The target is 6-carboxy-5,6,7,8-tetrahydropterin synthase: MFAVKIRESIMIAHSLPDPFFGPAQNMHGATYVVDVEFQSPGLTAQNVVLDIGEAKAVTQKVLANLNYKNLDEEPQFSGQLTTTEFLAKHIHDEIKMITADVFSGTINVCLGETHDAWASYQGS

The starting nanobody, numbered sequentially along its chain, is: QLQLVESGGGLVQAGGSMRLSCAASRNIRLLDMGWHRQAPGKQRELVAKIFFGSITYADSVKGRFTISRDNTKNTVYLQMNSLKVEDTAVYYCAAYETLTNTDYWGQGTQVTVSS

The predicted pose of the binder on its target:
């Protein structure tokens, strides 16, 4: 299994309005380190998983829609609890849709809010 | 530096079709490419944009206009069908380069739809 990994960071604000989350029900900020990993069992004719420039451009484009945003104000998340796992899947799904014509492998998205806690989503 | 040159504009009767082309001076693979238009006395508005497989259209043109690109020719197209007088505008090709946070604009091509 070959891989290319892109690391970025984003800052968001949101609330998680459900009693399950206690104090996180109130508006608060979060900073995530975002790892996007493109995985393939094989290489292209150019011996790459995919062009790293393409991987960076797509990752940055998708994350720009979240970075420095109050997610409670985003219509696309209306009625949703924007948990770390939910955001990992959202980022995965957006990247997969955008790259469908250039990449057919597996994408893993991992978000770390603290140095010791991560949540991830891997589609197939 | 990126240069964008629009072509294909002109006069067309309502209900007709027209295809605009935008030739770029370098590779467009990593660029967020699009078409904007500005009608007389109005603000410039997004018509369509394309980035990899992601395409967005303005509501006023959905089902009538199609954006596409040919990366081997560094060219973006706007196919305009079922044209209305309201589509009369100067159409601009635009590119956004995420990695450098840079916008590029063409000089525009006039599209005039007569009844």
């Amino acid at each position: 299994m070959f891989a290319v990994k892109i690391r970025e960071s984003i800052m968001i604000a949101h609330s998680l309005p459900d009693p399950f989350f206690g104090p996180a029900q109130n508006m608060h900020g979060a900073t995530y380190v975002v790892d996007v990993e493109f995985q393939s069992p094989g290489l292209t004719a150019q011996n790459v998983v995919l062009d790293i420039g393409e991987a960076k451009a797509v990752t940055q484009k998708v994350l720009a829609n979240l970075n420095y945003k109050n997610l409670d104000e985003e219509p696309q998340f209306s009625g949703q609890l924007t948990t770390t796992e939910f955001l990992a899947k959202h980022i995965h799904d957006e990247i997969k849709m955008i790259t469908a014509d250039v990449f057919s492998g597996t994408i893993n998205v991992c978000l770390g809010e603290t140095h010791d806690a991560w949540a991830s989503y891997q589609g197939s | 530096q990126l240069q964008l040159v629009e072509s294909g504009g002109g006069l067309v009767q309502a209900g007709g079709s027209m295809r605009l082309s935008c030739a770029a001076s370098r590779n467009i693979r990593l660029l967020d490419m699009g078409w904007h238009r500005q009608a007389p006395g109005k603000q410039r508005e997004l018509v369509a944009k394309i980035f990899f497989g992601s395409i967005t259209y303005a509501d006023s043109v959905k089902g009538r206009f199609t954006i596409s690109r040919d990366n081997t020719k560094n060219t973006v197209y706007l196919q305009m069908n079922s044209l209305k007088v309201e589509d009369t505008a100067v159409y601009y090709c635009a590119a956004y380069e995420t990695l450098t946070n840079t916008d590029y604009w063409g000089q525009g091509t006039q599209v005039t739809v007569s009844s």

All structures and changes in binding described here come from prediction, not measurement.

The first design changes binder Phe51 to Val in CDR2, where the ring rests against target Ala57, Val58, Lys61 and Ile98. This variant is predicted to lose much of its affinity relative to the starting baseline. No reliable binding pose emerges. Valine is still hydrophobic, but it is probably too short to cover the patch that the ring spans.

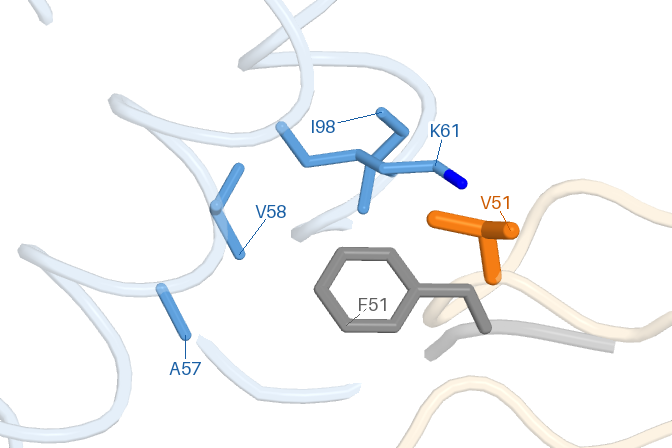
Binder Phe51 to Val overlaid on the baseline pose, with the old side chain gray, the new one orange, and target Ala57, Val58, Lys61 and Ile98 blue. These views use one predicted model apiece and draw its polar contacts as dashes; a bond that most other predictions lack is treated as absent in the text.

In CDR1, Leu30 to Phe is paired with Asp32 to Ile. The leucine touches target Gly53 and Glu54, and the aspartate forms a salt bridge with target Lys61. Given these substitutions, the model expects greatly diminished binding. It cannot place the nanobody with confidence. Isoleucine cannot pair with a charge, and the ring may crowd the target helix, so either could be responsible.

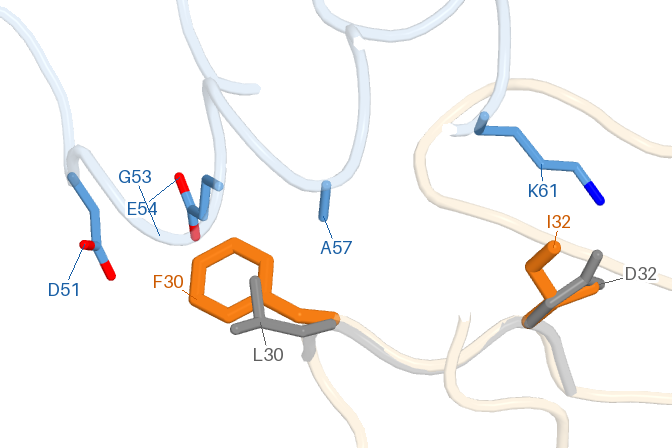
Leu30 to Phe and Asp32 to Ile on the baseline pose, near target Gly53, Glu54 and Lys61.

The next design combines binder Leu30 to Trp with Gly53 to Tyr. The leucine sits against target Gly53 and Glu54, while the binder's own Gly53 makes a backbone-to-backbone hydrogen bond with target Ile98. With both in place, predicted engagement is far worse than the baseline's. The pose is uncertain, perhaps because one or both rings are too bulky for such close approaches.

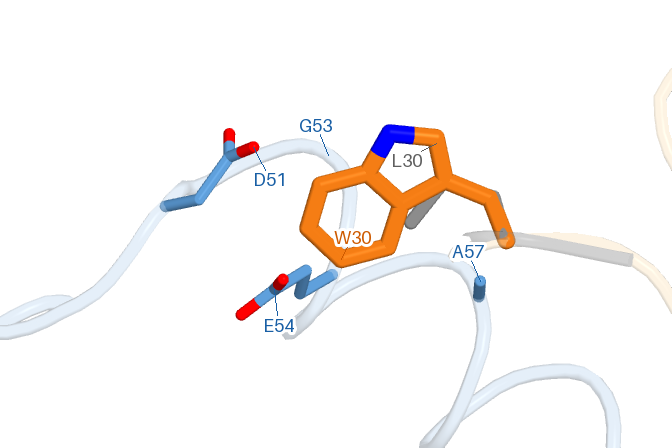
Leu30 to Trp on the baseline pose, beside target Asp51, Gly53, Glu54 and Ala57.

Binder Phe51 to Gln replaces the ring lying on target Ala57, Val58, Lys61 and Ile98. The glutamine variant is expected to lose a great deal of affinity. No dependable pose is found. A flexible, polar amide is presumably a poor match for a surface made mostly of hydrocarbon.

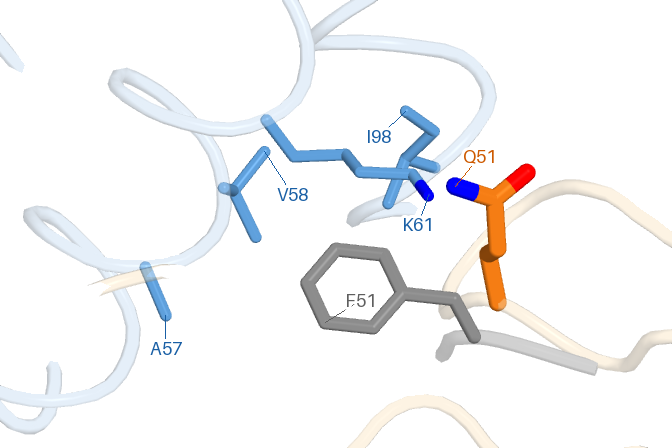
Phe51 to Gln on the baseline pose, among target Ala57, Val58, Lys61 and Ile98.

Binder Gly53 to Ala adds a methyl group to the residue whose backbone bonds to target Ile98. Here the model expects greatly improved binding, and this design becomes the baseline. Alanine keeps the hydrogen bond and adds contact with target Asp101, although binder Phe51 loses touch with target Ala57. The methyl likely fills a small gap, and it may also steady the CDR2 turn.

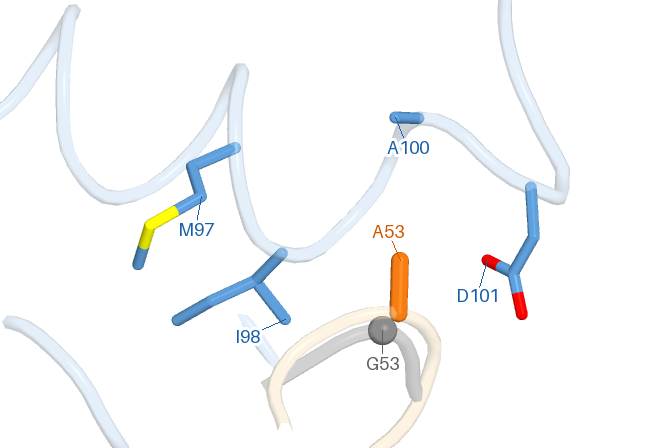
Binder Gly53 to Ala beside target Met97, Ile98, Ala100 and Asp101.

Next come Arg29 to Tyr and Ala53 to Lys. In the current baseline, the arginine forms salt bridges with target Asp51 and Glu54, and the alanine meets target Ile98 and Asp101. With this pair in place, the target is predicted to be engaged much less well. The model finds no convincing pose. Losing the salt bridges is a plausible cause, as is forcing a long lysine into a small space.

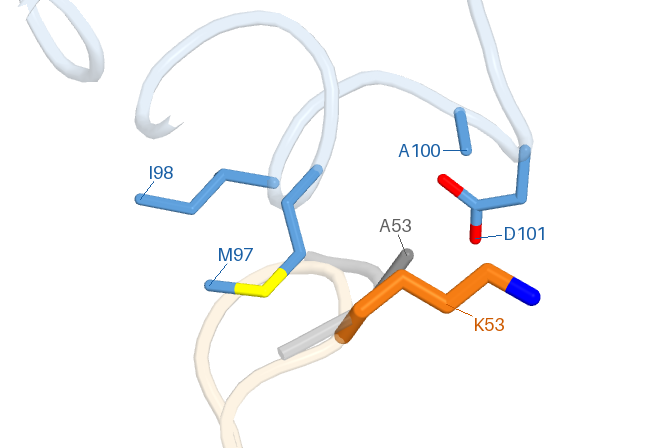
Ala53 to Lys near target Met97, Ile98, Ala100 and Asp101.

Leu30 to Arg with Ala53 to Tyr alters the binder's contacts with target Gly53, Glu54 and Ala57 at one site and target Ile98 and Asp101 at the other. Predicted affinity falls steeply for this variant. There is no trustworthy pose to inspect, but both substitutions put larger, more polar groups where nonpolar ones fit, and either might obstruct docking.

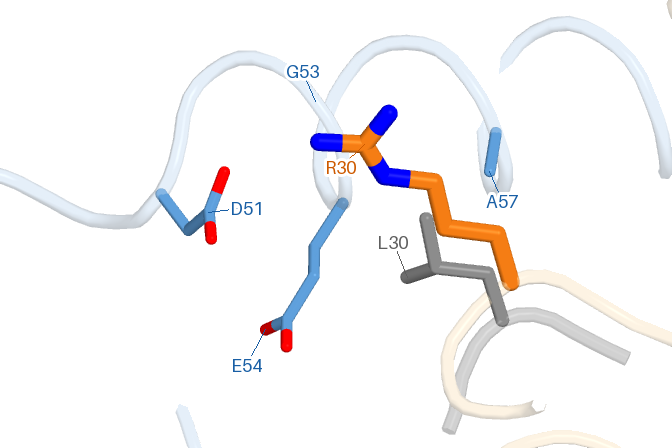
Leu30 to Arg near target Asp51, Gly53, Glu54 and Ala57.

Another design joins Phe51 to Thr with Leu99 to Trp in CDR3. The phenylalanine currently covers target Val58, Lys61 and Ile98, and the leucine touches target Gln60. Given these changes, the model expects diminished binding. Threonine makes no lasting contact, while tryptophan lies across target Ala57, Gln60 and Lys61. The nanobody shifts, with its Arg29 giving up the salt bridge to target Asp51 for one to Asp101. The new ring may partly compensate for the missing one, at the price of a different fit.

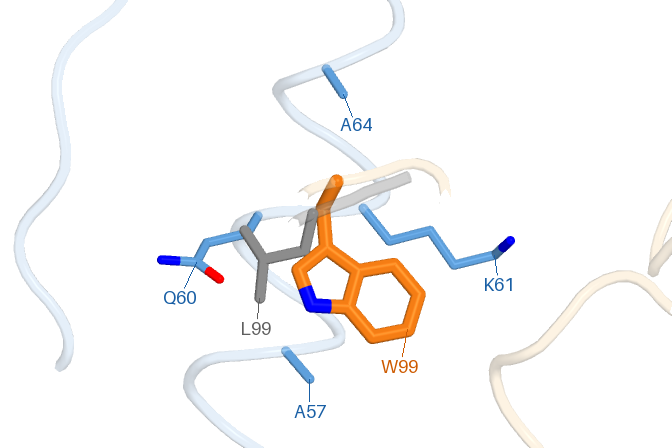
Leu99 to Trp with the old binder overlaid on the new pose, by target Ala57, Gln60, Lys61 and Ala64.

Asp32 to Glu and Leu99 to Ser change the binder's salt-bridge partner for target Lys61 and its contact with target Gln60. With these in place, modelled engagement is better than the baseline's, and both are carried forward. Glutamate keeps the salt bridge and also lies against the lysine, serine only grazes Gln60, and binder Phe51 regains target Ala57. Glutamate's extra reach is an appealing explanation, but its effect cannot be separated from the serine's.

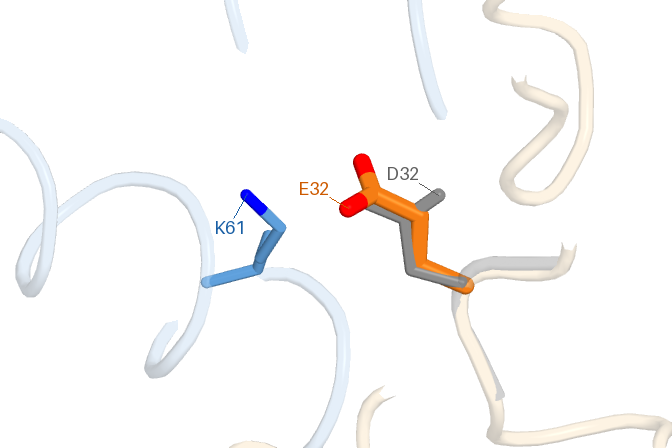
Asp32 to Glu beside target Lys61.

Ala53 to Glu is then tried with Thr98 to Ser. The alanine contacts target Ile98 and Asp101, and the threonine leans on target Gln60. This variant is computed to lose affinity heavily. The backbone bond survives and serine hydrogen-bonds to Gln60, but glutamate brings a negative charge close to Asp101, and binder Phe52 loses contact with target Val102. Charge repulsion seems the likeliest cause, though it is not tested alone.

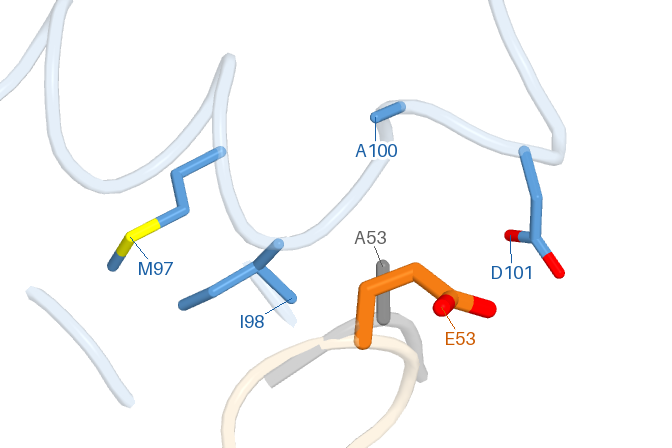
Ala53 to Glu beside target Met97, Ile98, Ala100 and Asp101.

Phe51 to Met and Ser99 to Tyr replace the ring on target Ala57, Val58, Lys61 and Ile98 and the serine that brushes target Gln60. For this pair, the model expects much weaker binding. It settles on no clear pose. Methionine may lack the flat, rigid surface this patch needs, although the tyrosine could contribute too.

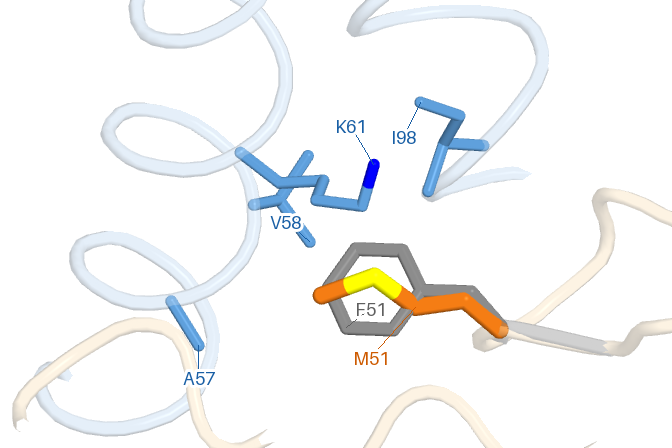
Phe51 to Met on the baseline pose, among target Ala57, Val58, Lys61 and Ile98.

Binder Ala53 to Ser comes with Thr102 to Lys. The alanine sits against target Ile98 and Asp101, whereas the threonine has no consistent target contact. With both in place, the target is predicted to be engaged worse than by the baseline. Serine adds hydrogen bonds to Ile98 and Asp101, and lysine finds no stable partner, so the contacts do not explain the decline. One possibility is that the new bonds fail to repay the cost of stripping water from the hydroxyl.

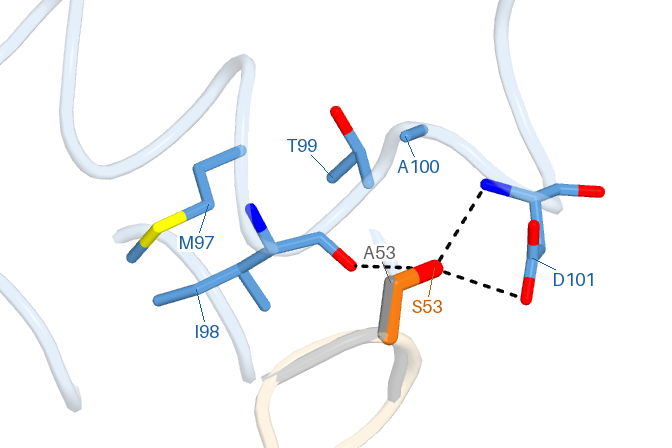
Ala53 to Ser alongside target Met97 through Asp101.

Arg29 to Asn and Glu32 to Asn neutralize two CDR1 charges, the first paired with target Asp51 and Glu54 and the second with target Lys61. The variant is predicted to suffer a large loss of affinity. Its placement on the target is unresolved. Short, neutral amides cannot form those salt bridges, which suggests that at least one of the two charges matters.

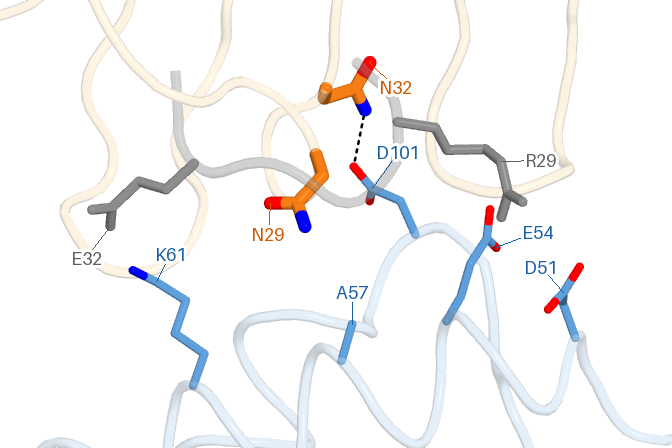
Arg29 to Asn and Glu32 to Asn near target Asp51, Glu54 and Lys61.

Leu31 to Phe is combined with Thr98 to Pro. The leucine makes no persistent target contact, and the threonine touches target Gln60. Given these substitutions, the model expects improved binding, and the design becomes the baseline. Proline nestles against target Ala57, Gln60 and Lys61, binder Tyr96 reaches that same lysine, and the backbone of binder Ser99 hydrogen-bonds to target Gln60. Proline may hold CDR3 in a useful shape. Phenylalanine has no regular contact with the target but could help from within the nanobody.

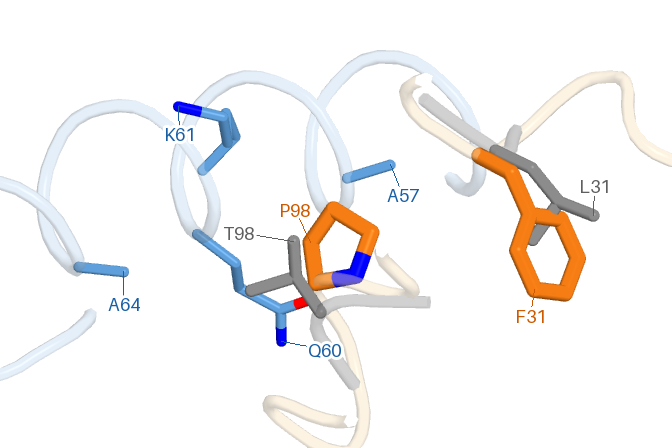
Thr98 to Pro and Leu31 to Phe with target Ala57, Gln60, Lys61 and Ala64.

Phe31 to Ala and Pro98 to Thr revisit those binder positions, one off the interface and the other on target Ala57, Gln60 and Lys61. With these in place, computed engagement is worse than the baseline's. Threonine touches Gln60 and Lys61 and hydrogen-bonds to the former, but the Ala57 contact and the backbone bond from binder Ser99 are gone. Binder Lys49 no longer sits near the like charge of target Lys61, which is apparently too little compensation. This fits a role for proline, though position 31 again changes alongside it.

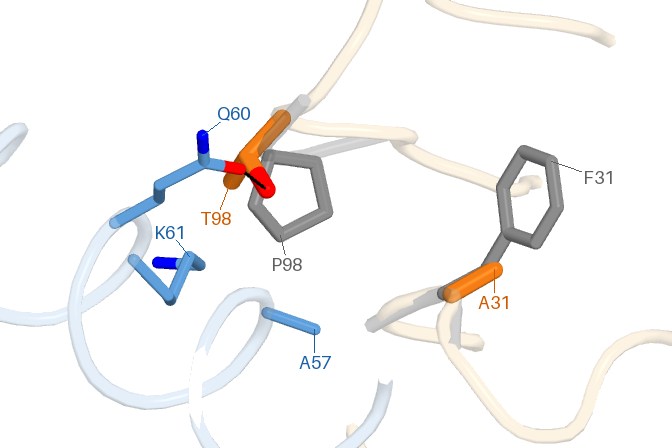
Pro98 to Thr and Phe31 to Ala with target Ala57, Gln60 and Lys61.

Binder Phe51 to Tyr adds a hydroxyl to the ring that contacts target Ala57, Val58, Lys61 and Ile98. The tyrosine variant is expected to lose much of the baseline's affinity. No pose can be assigned with confidence. An aromatic ring alone seems insufficient, probably because the site offers the hydroxyl neither room nor a partner.

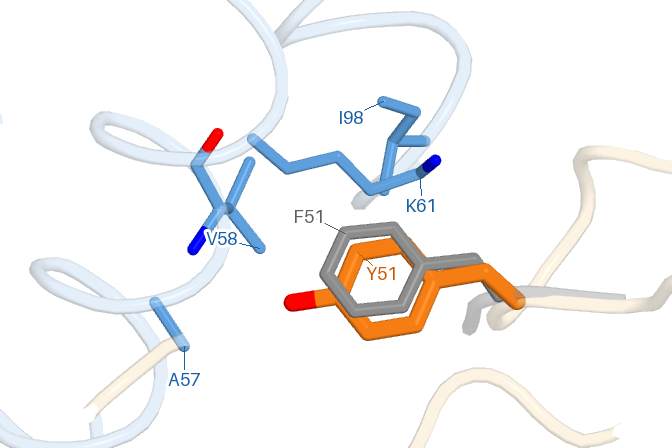
Phe51 to Tyr on the baseline pose, among target Ala57, Val58, Lys61 and Ile98.

The best design overall carries Leu31 to Phe, Asp32 to Glu, Gly53 to Ala, Thr98 to Pro and Leu99 to Ser. It has a confidently modelled interface and is predicted to bind far better than the start.

Its sequence is: QLQLVESGGGLVQAGGSMRLSCAASRNIRLFEMGWHRQAPGKQRELVAKIFFASITYADSVKGRFTISRDNTKNTVYLQMNSLKVEDTAVYYCAAYEPSTNTDYWGQGTQVTVSS

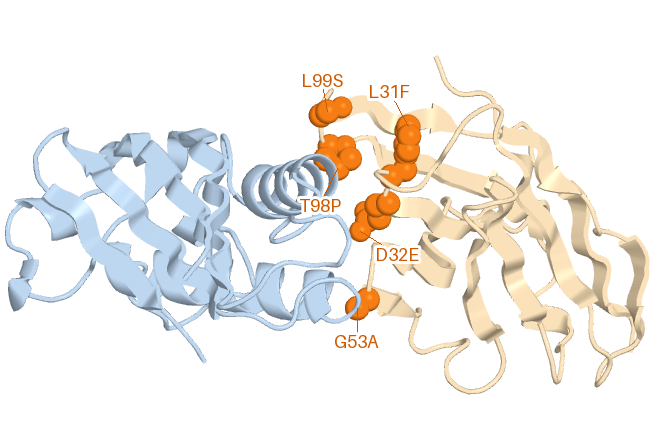
The whole final complex, with the target pale blue, the binder pale orange and side chains that differ from the start as orange spheres.

Against this target, the predictions favor a hydrophobic center flanked by matched charges. Binder Phe51 and Phe52 cover the patch around target Val58 and Ile98. Every design replacing Phe51 fares worse, while Phe52 is never varied. In CDR1, the favored set is Arg29 for target Asp51 and Glu54, Leu30 against the target helix, and an acid at position 32 for target Lys61, with glutamate doing best in the company of binder Ser99.

The clearest predicted gain is alanine at binder position 53, which keeps the backbone bond to target Ile98 and adds a small nonpolar contact. In CDR3, proline at 98 is favored against target Ala57, Gln60 and Lys61, though it shares the credit with binder Phe31. The predictions argue against shrinking Phe51 or making it more polar. On the less direct evidence of paired substitutions, they also discourage neutralizing the CDR1 charges, enlarging binder Leu30, and putting bulky, charged or polar side chains at binder position 53.